# Design review: a minibinder against a Clp protease subunit

The starting design was an 83-residue helical minibinder, modelled against a helical surface of the ATP-dependent Clp protease proteolytic subunit from Trichlorobacter lovleyi. All structures and binding outcomes here were predicted, and none was measured.

Target sequence: MYVPMVVEQSGRGERAYDIYSRLLKERIVFLGGEINDQVADLVIAQLLFLEAEDPDKDIHLYINSPGGVVTAGMAIFDTMNYIKAPVSTICIGQAASMGAVLLTAGEKGKRFALPHARIMIHQPSGGSRGQATDIMIQAEEILRMKRELNRLLADLSGQPVERLEQDTERDFFMSAEEARNYGLIDAVMTRRPDGGD

Starting design: SEAERVKRETLRAMVALVARYKRAKREGDGSFTKEDFRKAFDAALGIFEVANTNPEEARELLEMLRSGQAEEVYEYIKEKEKQ

Structure prediction before any mutation:
């Protein structure tokens, strides 16, 4: 997604790229909509930009996403961990699938959701066709991804991997408070905290 | 597609700008300032958006950015925004 949904409501005829520039001045990166390679590359470029400007100040990644392509999401995830600047994550609306992974990937103690946010975790999905061997190769790869994502979620939440395996077999929806109790976020925010972050 | 190719090249230019700025900071090169870096990055964001609707124009702007004309690209995009 190139244009944030909130930007299209501007009454002054401003273009989406001007909004990105204004958000970057506040060290805000907005991840809205489905995660694909293009969206991921743009988020990554903004994270790298903000680190280069000031490697010691927090970056604020706002998430309102149903998820998307696992490898695209993992590229964002790896970049969040690679850069020196701490990345705080804030769920507004929803964080589902890879969106939930990125939400919980934020700097420990700085992973948030607003009170009416919905968080959902589930196993990766896919499809395959072709000769029997090709189908088997694809199935093995998605099962590997499933195991890796469940272990990652377990590590980030502090839950045993067996619980993640059970809960992600189907769509597992949580309120903001339920996600906090699960360990996926650190706090539910009713208002933005005072002070310089 | 040409749109996709221009976008990928623009993303590479964004990464190159980051590398250039980090080098300038490390070497104390005051000729590429933080403001220069921000304007160049903003220009690249604008090129990325232009590519969605006019890949040929985006290509021309990208070549200008690569040749060191980041200020001209930045001003062009801001002026186009008013229209």
């Amino acid at each position: 997604m190139y244009v944030p949904m909130v930007v299209e409501q501007s009454g002054r005829g401003e273009r989406a790229y001007d909004i990105y520039s204004r958000l970057l001045k506040e060290r805000i990166v907005f991840l809205g909509g489905e995660i694909n390679d293009q969206v991921a590359d743009l988020v990554i470029a903004q994270l790298l930009f903000l680190e280069a400007e000031d490697p010691d100040k927090d970056i604020h990644l706002y998430i309102n996403s149903p998820g998307g392509v696992v490898t695209a999401g993992m590229a964002i995830f790896d970049t969040m961990n690679y850069i020196k600047a701490p990345v705080s994550t804030i769920c507004i609306g929803q964080a589902a699938s890879m969106g939930a992974v990125l939400l919980t990937a934020g700097e420990k103690g700085k992973r948030f959701a607003l009170p009416h946010a919905r968080i959902m975790i589930h196993q990766p999905s896919g499809g395959s066709r072709g000769q029997a061997t090709d189908i088997m190769i694809q199935a093995e790869e998605i099962l590997r991804m499933k195991r890796e994502l469940n272990r990652l979620l377990a590590d980030l939440s502090g839950q045993p991997v067996e619980r993640l395996e059970q809960d992600t077999e189907r769509d597992f929806f949580m309120s903001a408070e339920e996600a906090r109790n699960y360990g996926l976020i650190d706090a539910v925010m009713t208002r933005r905290p005072d002070g310089g972050d | 597609s040409e749109a996709e190719r221009v976008k990928r090249e623009t993303l590479r230019a964004m990464v190159a700008l980051v590398a250039r700025y980090k080098r300038a900071k490390r070497e104390g090169d005051g000729s590429f300032t933080k403001e220069d870096f921000r304007k160049a990055f903003d220009a690249a964001l604008g090129i990325f958006e232009v590519a969605n609707t006019n890949p040929e124009e985006a290509r021309e702007l990208l070549e200008m950015l690569r040749s060191g004309q980041a200020e001209e690209v930045y001003e062009y995009i801001k002026e186009k925004e008013k229209q």

Binder helix 1 laid L11, M14, V18 and Y21 along the target helix spanning D41 to A52, while its K22 paired with target E51. Helix 2 set F37, F41 and F48 against a largely hydrophobic surface including target L24, L42 and F49. Helix 4 reached target Y17 and D18.

Each candidate was made from the best design so far, called the parent, and compared with it.

## 1. F48V

F48V, in binder helix 2, was predicted to diminish binding. The phenylalanine had rested against target Q38 and L42, whereas valine kept no consistent contact. Although still hydrophobic, it was probably too short to span the gap. The starting design remained the parent.

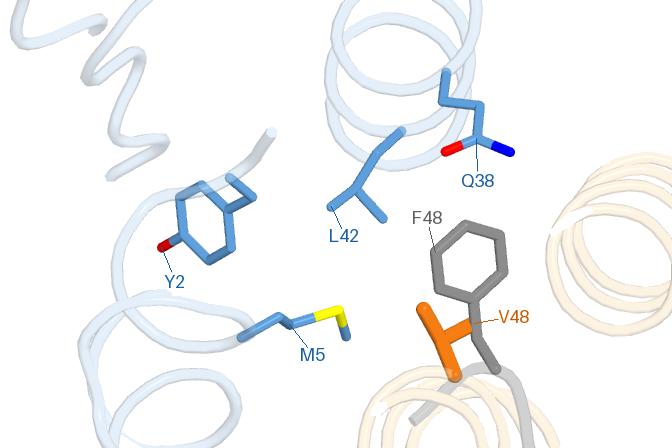
F48V beside target Q38 and L42, with the old side chain gray, the new one orange and target residues blue. Dashes in these pictures mark polar contacts in a single prediction; the text follows the consensus of the predictions, so the two can differ.

## 2. V50L

With V50L in helix 2, predicted affinity rose. Valine had made no lasting contact, while the longer leucine just grazed target Y17. Binder E81 also gained a hydrogen bond to the backbone of target D18. The extra reach may have helped seat this region, though so light a touch is an incomplete explanation. V50L was carried forward.

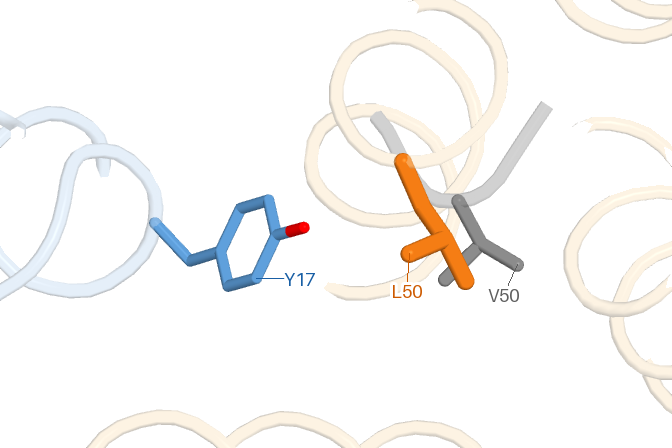
V50L shown with target Y17.

## 3. E49F

The E49F candidate was predicted to bind more tightly. In the parent, this helix 2 glutamate lay against target Y17 and Y20 and hydrogen-bonded to Y20. Phenylalanine kept both tyrosine neighbors and added target P4. Burying an aromatic side chain among these rings plausibly outweighed losing the Y20 hydrogen bond and the one from binder E81 to target D18. This candidate became the parent.

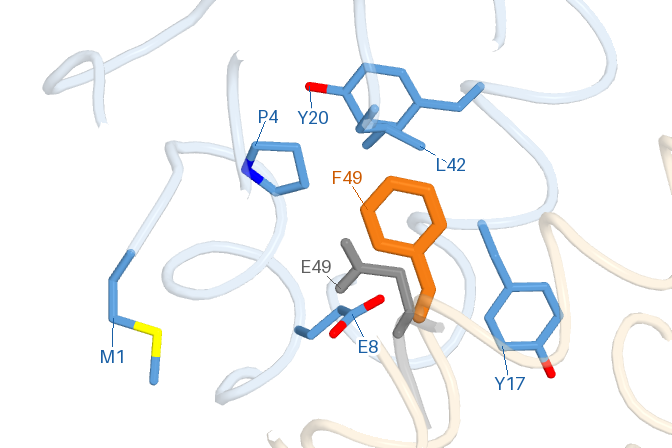
E49F among target P4, Y17 and Y20.

## 4. F48D

F48D was predicted to destabilize the complex severely. Where the helix 2 ring had covered target Q38 and L42, aspartate only brushed L42, and binder K7 lost its hydrogen bond to target Q38. Like valine, aspartate probably lacked the necessary bulk, and it also put a charge beside a hydrophobic side chain. The mutation was dropped.

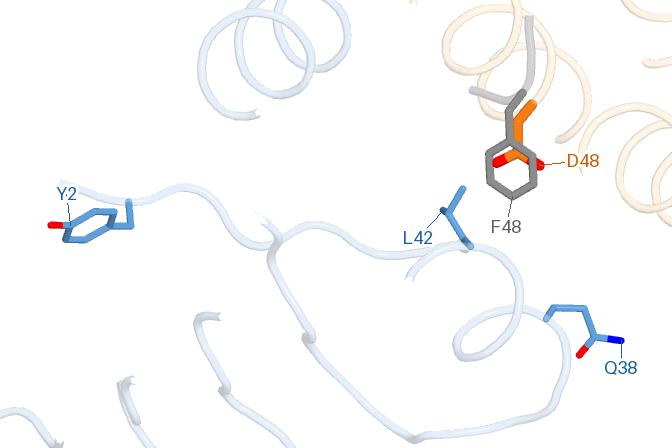
F48D next to target Q38 and L42.

## 5. K22I+F49E

Predicted affinity fell sharply with K22I+F49E. In the parent, K22 on helix 1 formed a salt bridge with target E51, and binder F49 nestled among target P4, Y17 and Y20. The candidate could not be placed reliably on the target. Losing the charge pair, the aromatic packing or both could account for this, and the parent was retained.

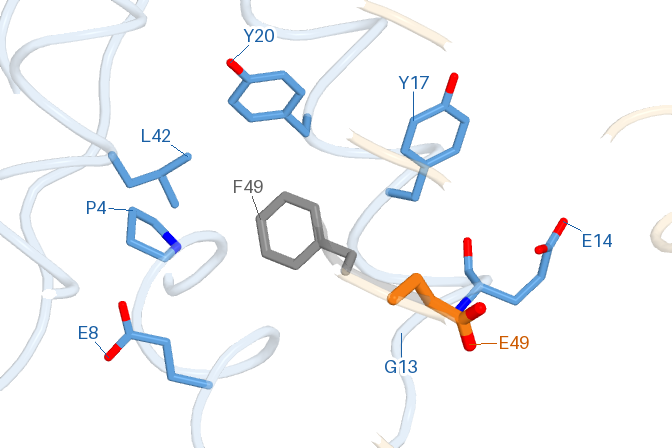
F49E with target P4, Y17 and Y20.

## 6. K82Q

K82Q left predicted affinity essentially unchanged. Neither lysine nor glutamine engaged the target consistently from the end of helix 4, so the charge there appeared dispensable. The parent stayed as it was.

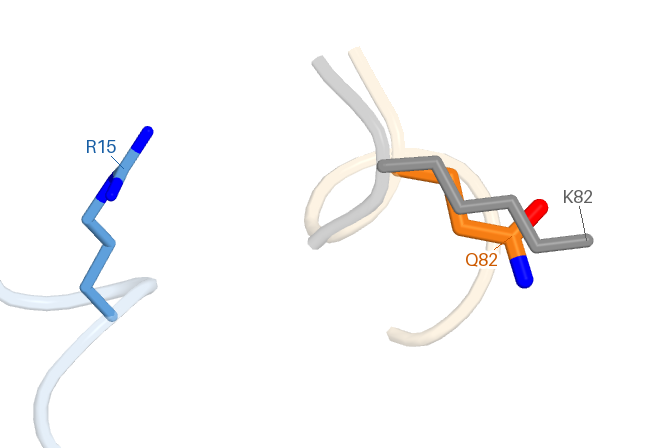
K82Q shown with target R15.

## 7. E56K

E56K made little difference to predicted binding. This helix 3 position lay away from the interface with either side chain, which probably explains why even a charge reversal was tolerated. It was not adopted.

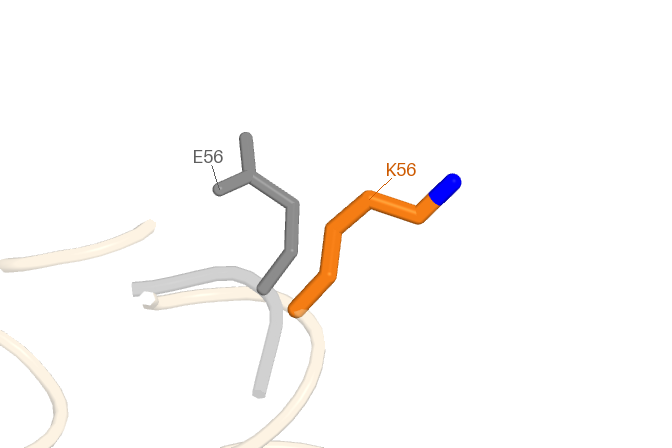
E56K, with no target residue near enough to be drawn.

## 8. K34R

The K34R candidate was expected to bind about as well as the parent. On helix 2, lysine had touched target E53 and hydrogen-bonded to its backbone. Arginine formed a salt bridge with that residue instead, and binder E4 gained a hydrogen bond to target Q38. The polar contacts apparently traded evenly, and lysine was kept.

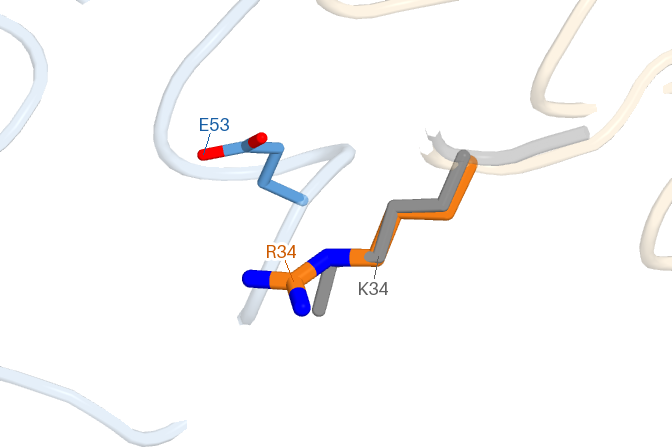
K34R beside target E53.

## 9. F41L+L45A

F41L+L45A was predicted to diminish binding greatly. In the middle of helix 2, F41 had sat among target L24, A45, Q46 and F49, while L45 leaned on target Y20. No dependable binding arrangement emerged for the candidate. Shrinking both side chains probably hollowed out the interface, although their separate costs could not be distinguished. Neither mutation was kept.

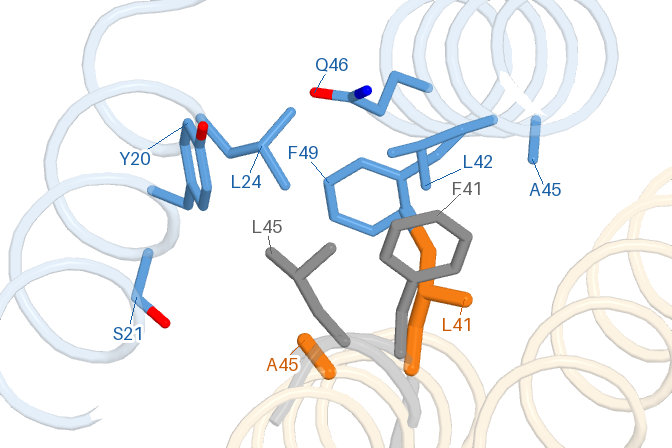
F41L+L45A with target Y20, L24, A45, Q46 and F49.

## 10. K25Y

Predicted affinity held steady with K25Y in binder helix 1. The lysine had donated a hydrogen bond to the backbone of target A52, and tyrosine made no persistent contact. That bond therefore seemed to contribute little. The parent was unchanged.

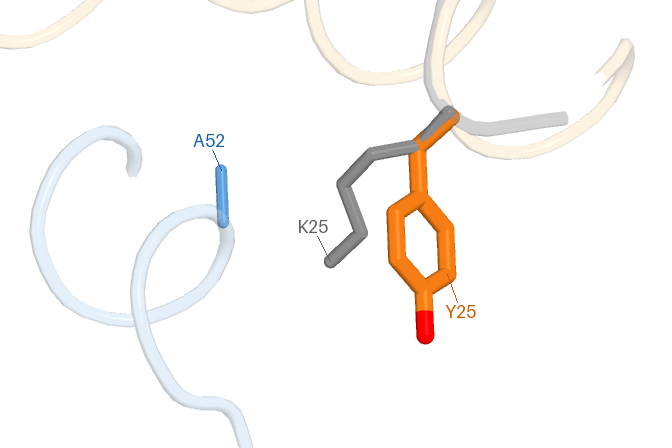
K25Y near target A52.

## 11. K25F

The K25F candidate was expected to be a much weaker binder and was set aside. Phenylalanine could not supply the lysine's hydrogen bond to target A52, and the binder's placement became uncertain. Yet tyrosine had lost the same bond harmlessly, so the contacts did not explain the result. The position may prefer some polarity, which lysine and tyrosine both offer.

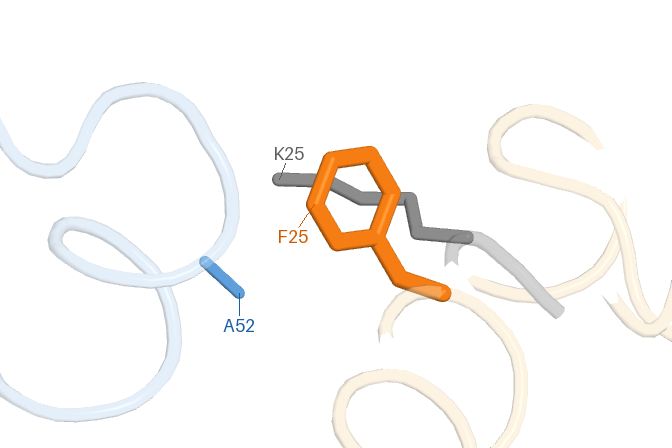
K25F near target A52.

## 12. Q83D

Q83D had no appreciable effect on predicted binding. The binder's terminal residue lay beyond helix 4 and had no stable target partner in either form, leaving the added charge little apparent role. Glutamine was retained.

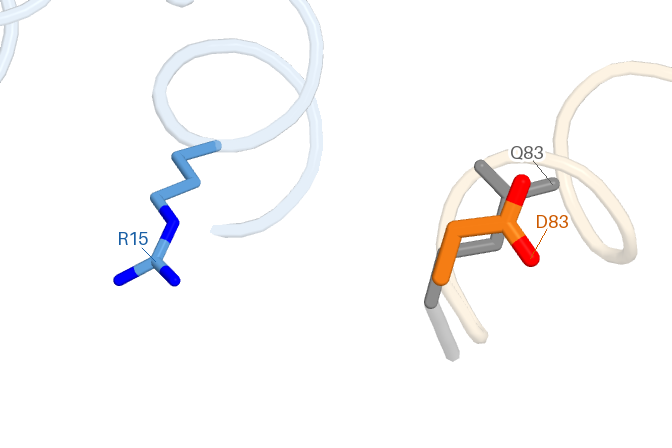
Q83D shown with target R15.

## 13. L17I+F37L

L17I+F37L was predicted to stabilize the complex. Position 17 on helix 1 had no regular target contact before or after. On helix 2, leucine at 37 met target F49 and A52 just as phenylalanine had, while binder K25 lost its hydrogen bond to target A52. These contacts did not account for the gain, which might reflect altered packing within the binder. Both mutations entered the parent.

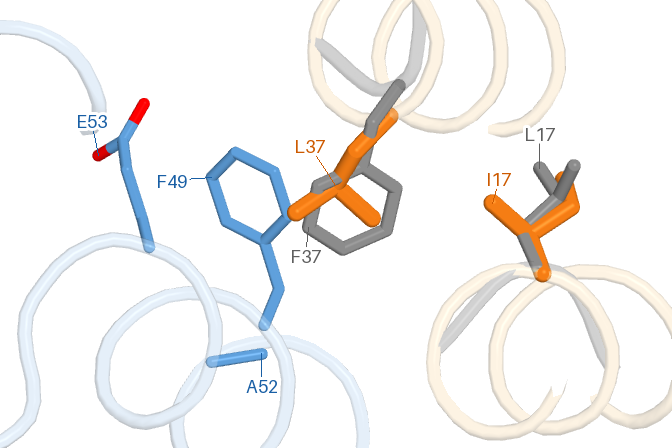
L17I+F37L with target F49, A52 and E53.

## 14. F41I

With F41I, the design was predicted to bind far more weakly. Of the ring's target neighbors L24, A45, Q46 and F49, isoleucine retained only F49. Contacts shifted elsewhere too: binder V15, R38 and I77 gained interactions, while M14, K34 and L37 lost some. The shorter, beta-branched side chain probably could not fill the site, suggesting that hydrophobicity alone was insufficient. F41 stayed.

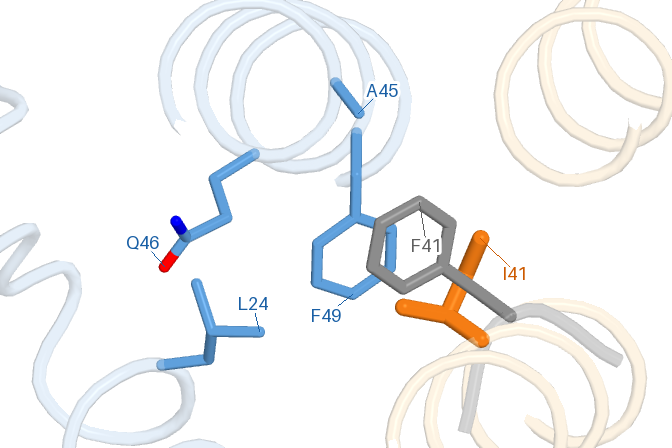
F41I among target L24, A45, Q46 and F49.

## 15. K80R+E81R

K80R+E81R, in helix 4, left predicted binding at about the parent's level. R80 turned a simple contact with target E14 into a salt bridge. R81 replaced a like-charge encounter with target D18 by another salt bridge and also touched target Y17. Binder K78 no longer sat close to the similarly charged target K25. The better charge matching may have counted for little because water competes for surface charges. The pair was not carried forward.

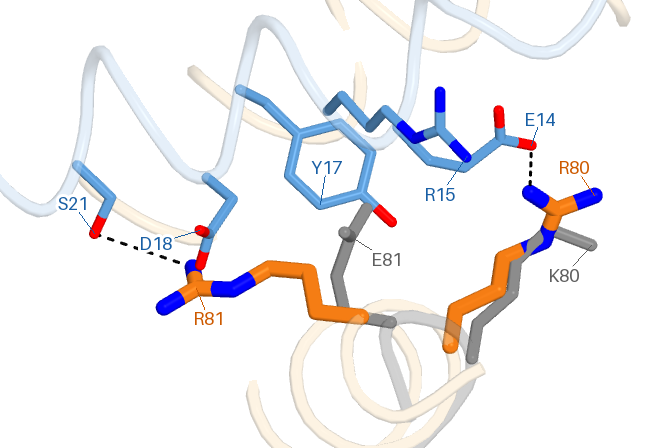
K80R+E81R beside target E14, Y17 and D18.

## 16. F41A+L45K

Predicted affinity fell steeply for F41A+L45K. In the parent, F41 occupied the site between target L24 and F49, and L45 lay against target Y17, Y20 and S21. The candidate adopted a different pose, with A41 on target M136 and K45 on target A132. Removing the ring while adding a charge to helix 2's hydrophobic face probably made the original site unfavorable. The parent was kept.

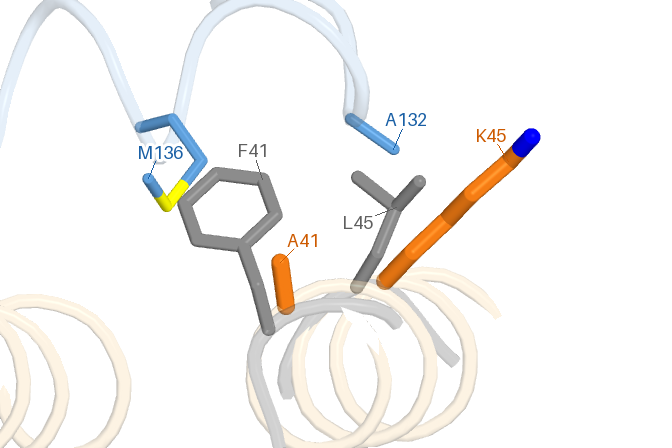
F41A+L45K with target A132 and M136, the old binder superimposed on the new pose.

## 17. L37F

Restoring phenylalanine with L37F was predicted to leave binding much the same. The ring kept leucine's contacts with target F49 and A52 and added target E53, against which binder K34 stopped packing. Since either residue served at 37, the gain in candidate 13 more likely came from L17I. Leucine remained in the parent.

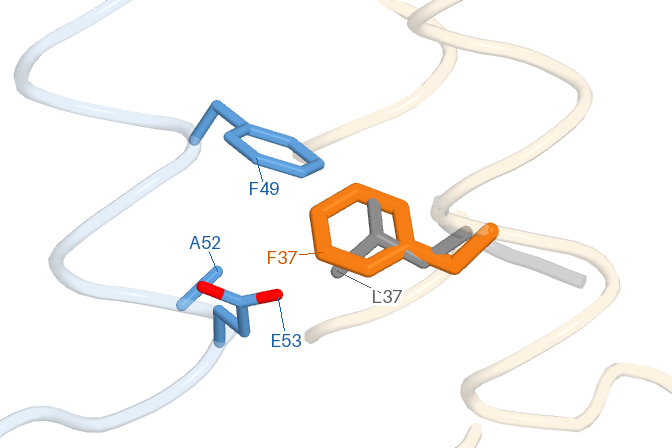
L37F beside target F49, A52 and E53.

## 18. F41E+I77R

F41E+I77R was predicted to destabilize the complex greatly. Charged residues replaced both the helix 2 ring that met target L24, A45, Q46 and F49 and the helix 4 isoleucine that touched target Y17. No trustworthy placement resulted. The cost of burying glutamate would fit the other results at position 41, but I77R was never tested alone and may have contributed. Both were discarded.

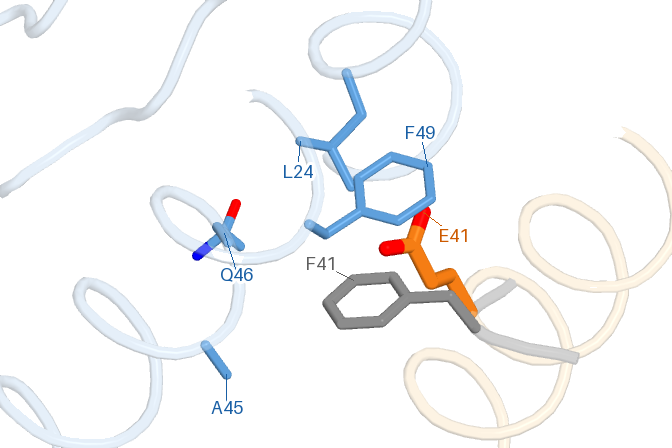
F41E with target L24, A45, Q46 and F49, the candidate superimposed on the parent's pose.

## The resulting design

The best design was candidate 13, which carried L17I+F37L+E49F+V50L relative to the start. It was predicted to bind far more tightly than the starting design, with a confidently modelled interface.

Final design: SEAERVKRETLRAMVAIVARYKRAKREGDGSFTKEDLRKAFDAALGIFFLANTNPEEARELLEMLRSGQAEEVYEYIKEKEKQ

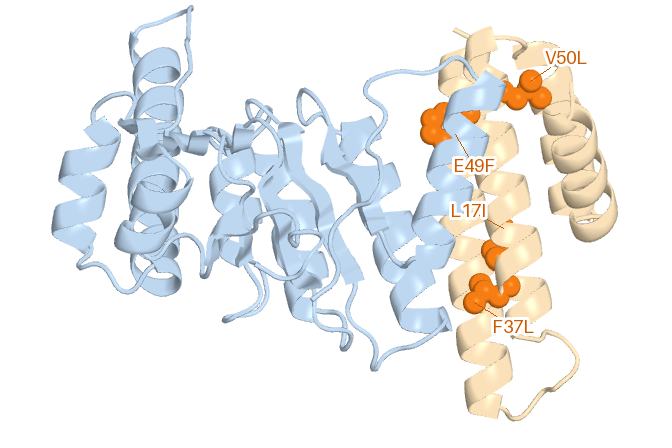
The whole final complex, with the target pale blue, the binder pale orange and side chains that differ from the start as orange spheres.

## What this target wants from a binder

The predictions favored large hydrophobic side chains along binder helix 2. Phenylalanine suited position 41, between target L24, A45, Q46 and F49, and position 48, over target Q38 and L42. It also outperformed glutamate at binder position 49, where the final model placed it against target G13, A16, Y17 and Y20. Leucine was preferred to valine at 50, and position 37 accepted leucine or phenylalanine. Binder L45 belonged to the same face, though it was only changed alongside F41.

Helix 1 supplied a second hydrophobic strip through L11, M14 and V18, which went untested, and probably benefited indirectly from isoleucine at 17. Binder K22 and R38 complemented target E51 and E53, although the value of those salt bridges was never isolated. Extra salt bridges from helix 4 and charge changes away from the interface brought no clear predicted gain.

The predictions argued against smaller or charged side chains at binder positions 41 and 48, and against phenylalanine at binder position 25. Above all, they favored keeping the aromatic face of helix 2 intact and extending it toward the target's Y17 and Y20.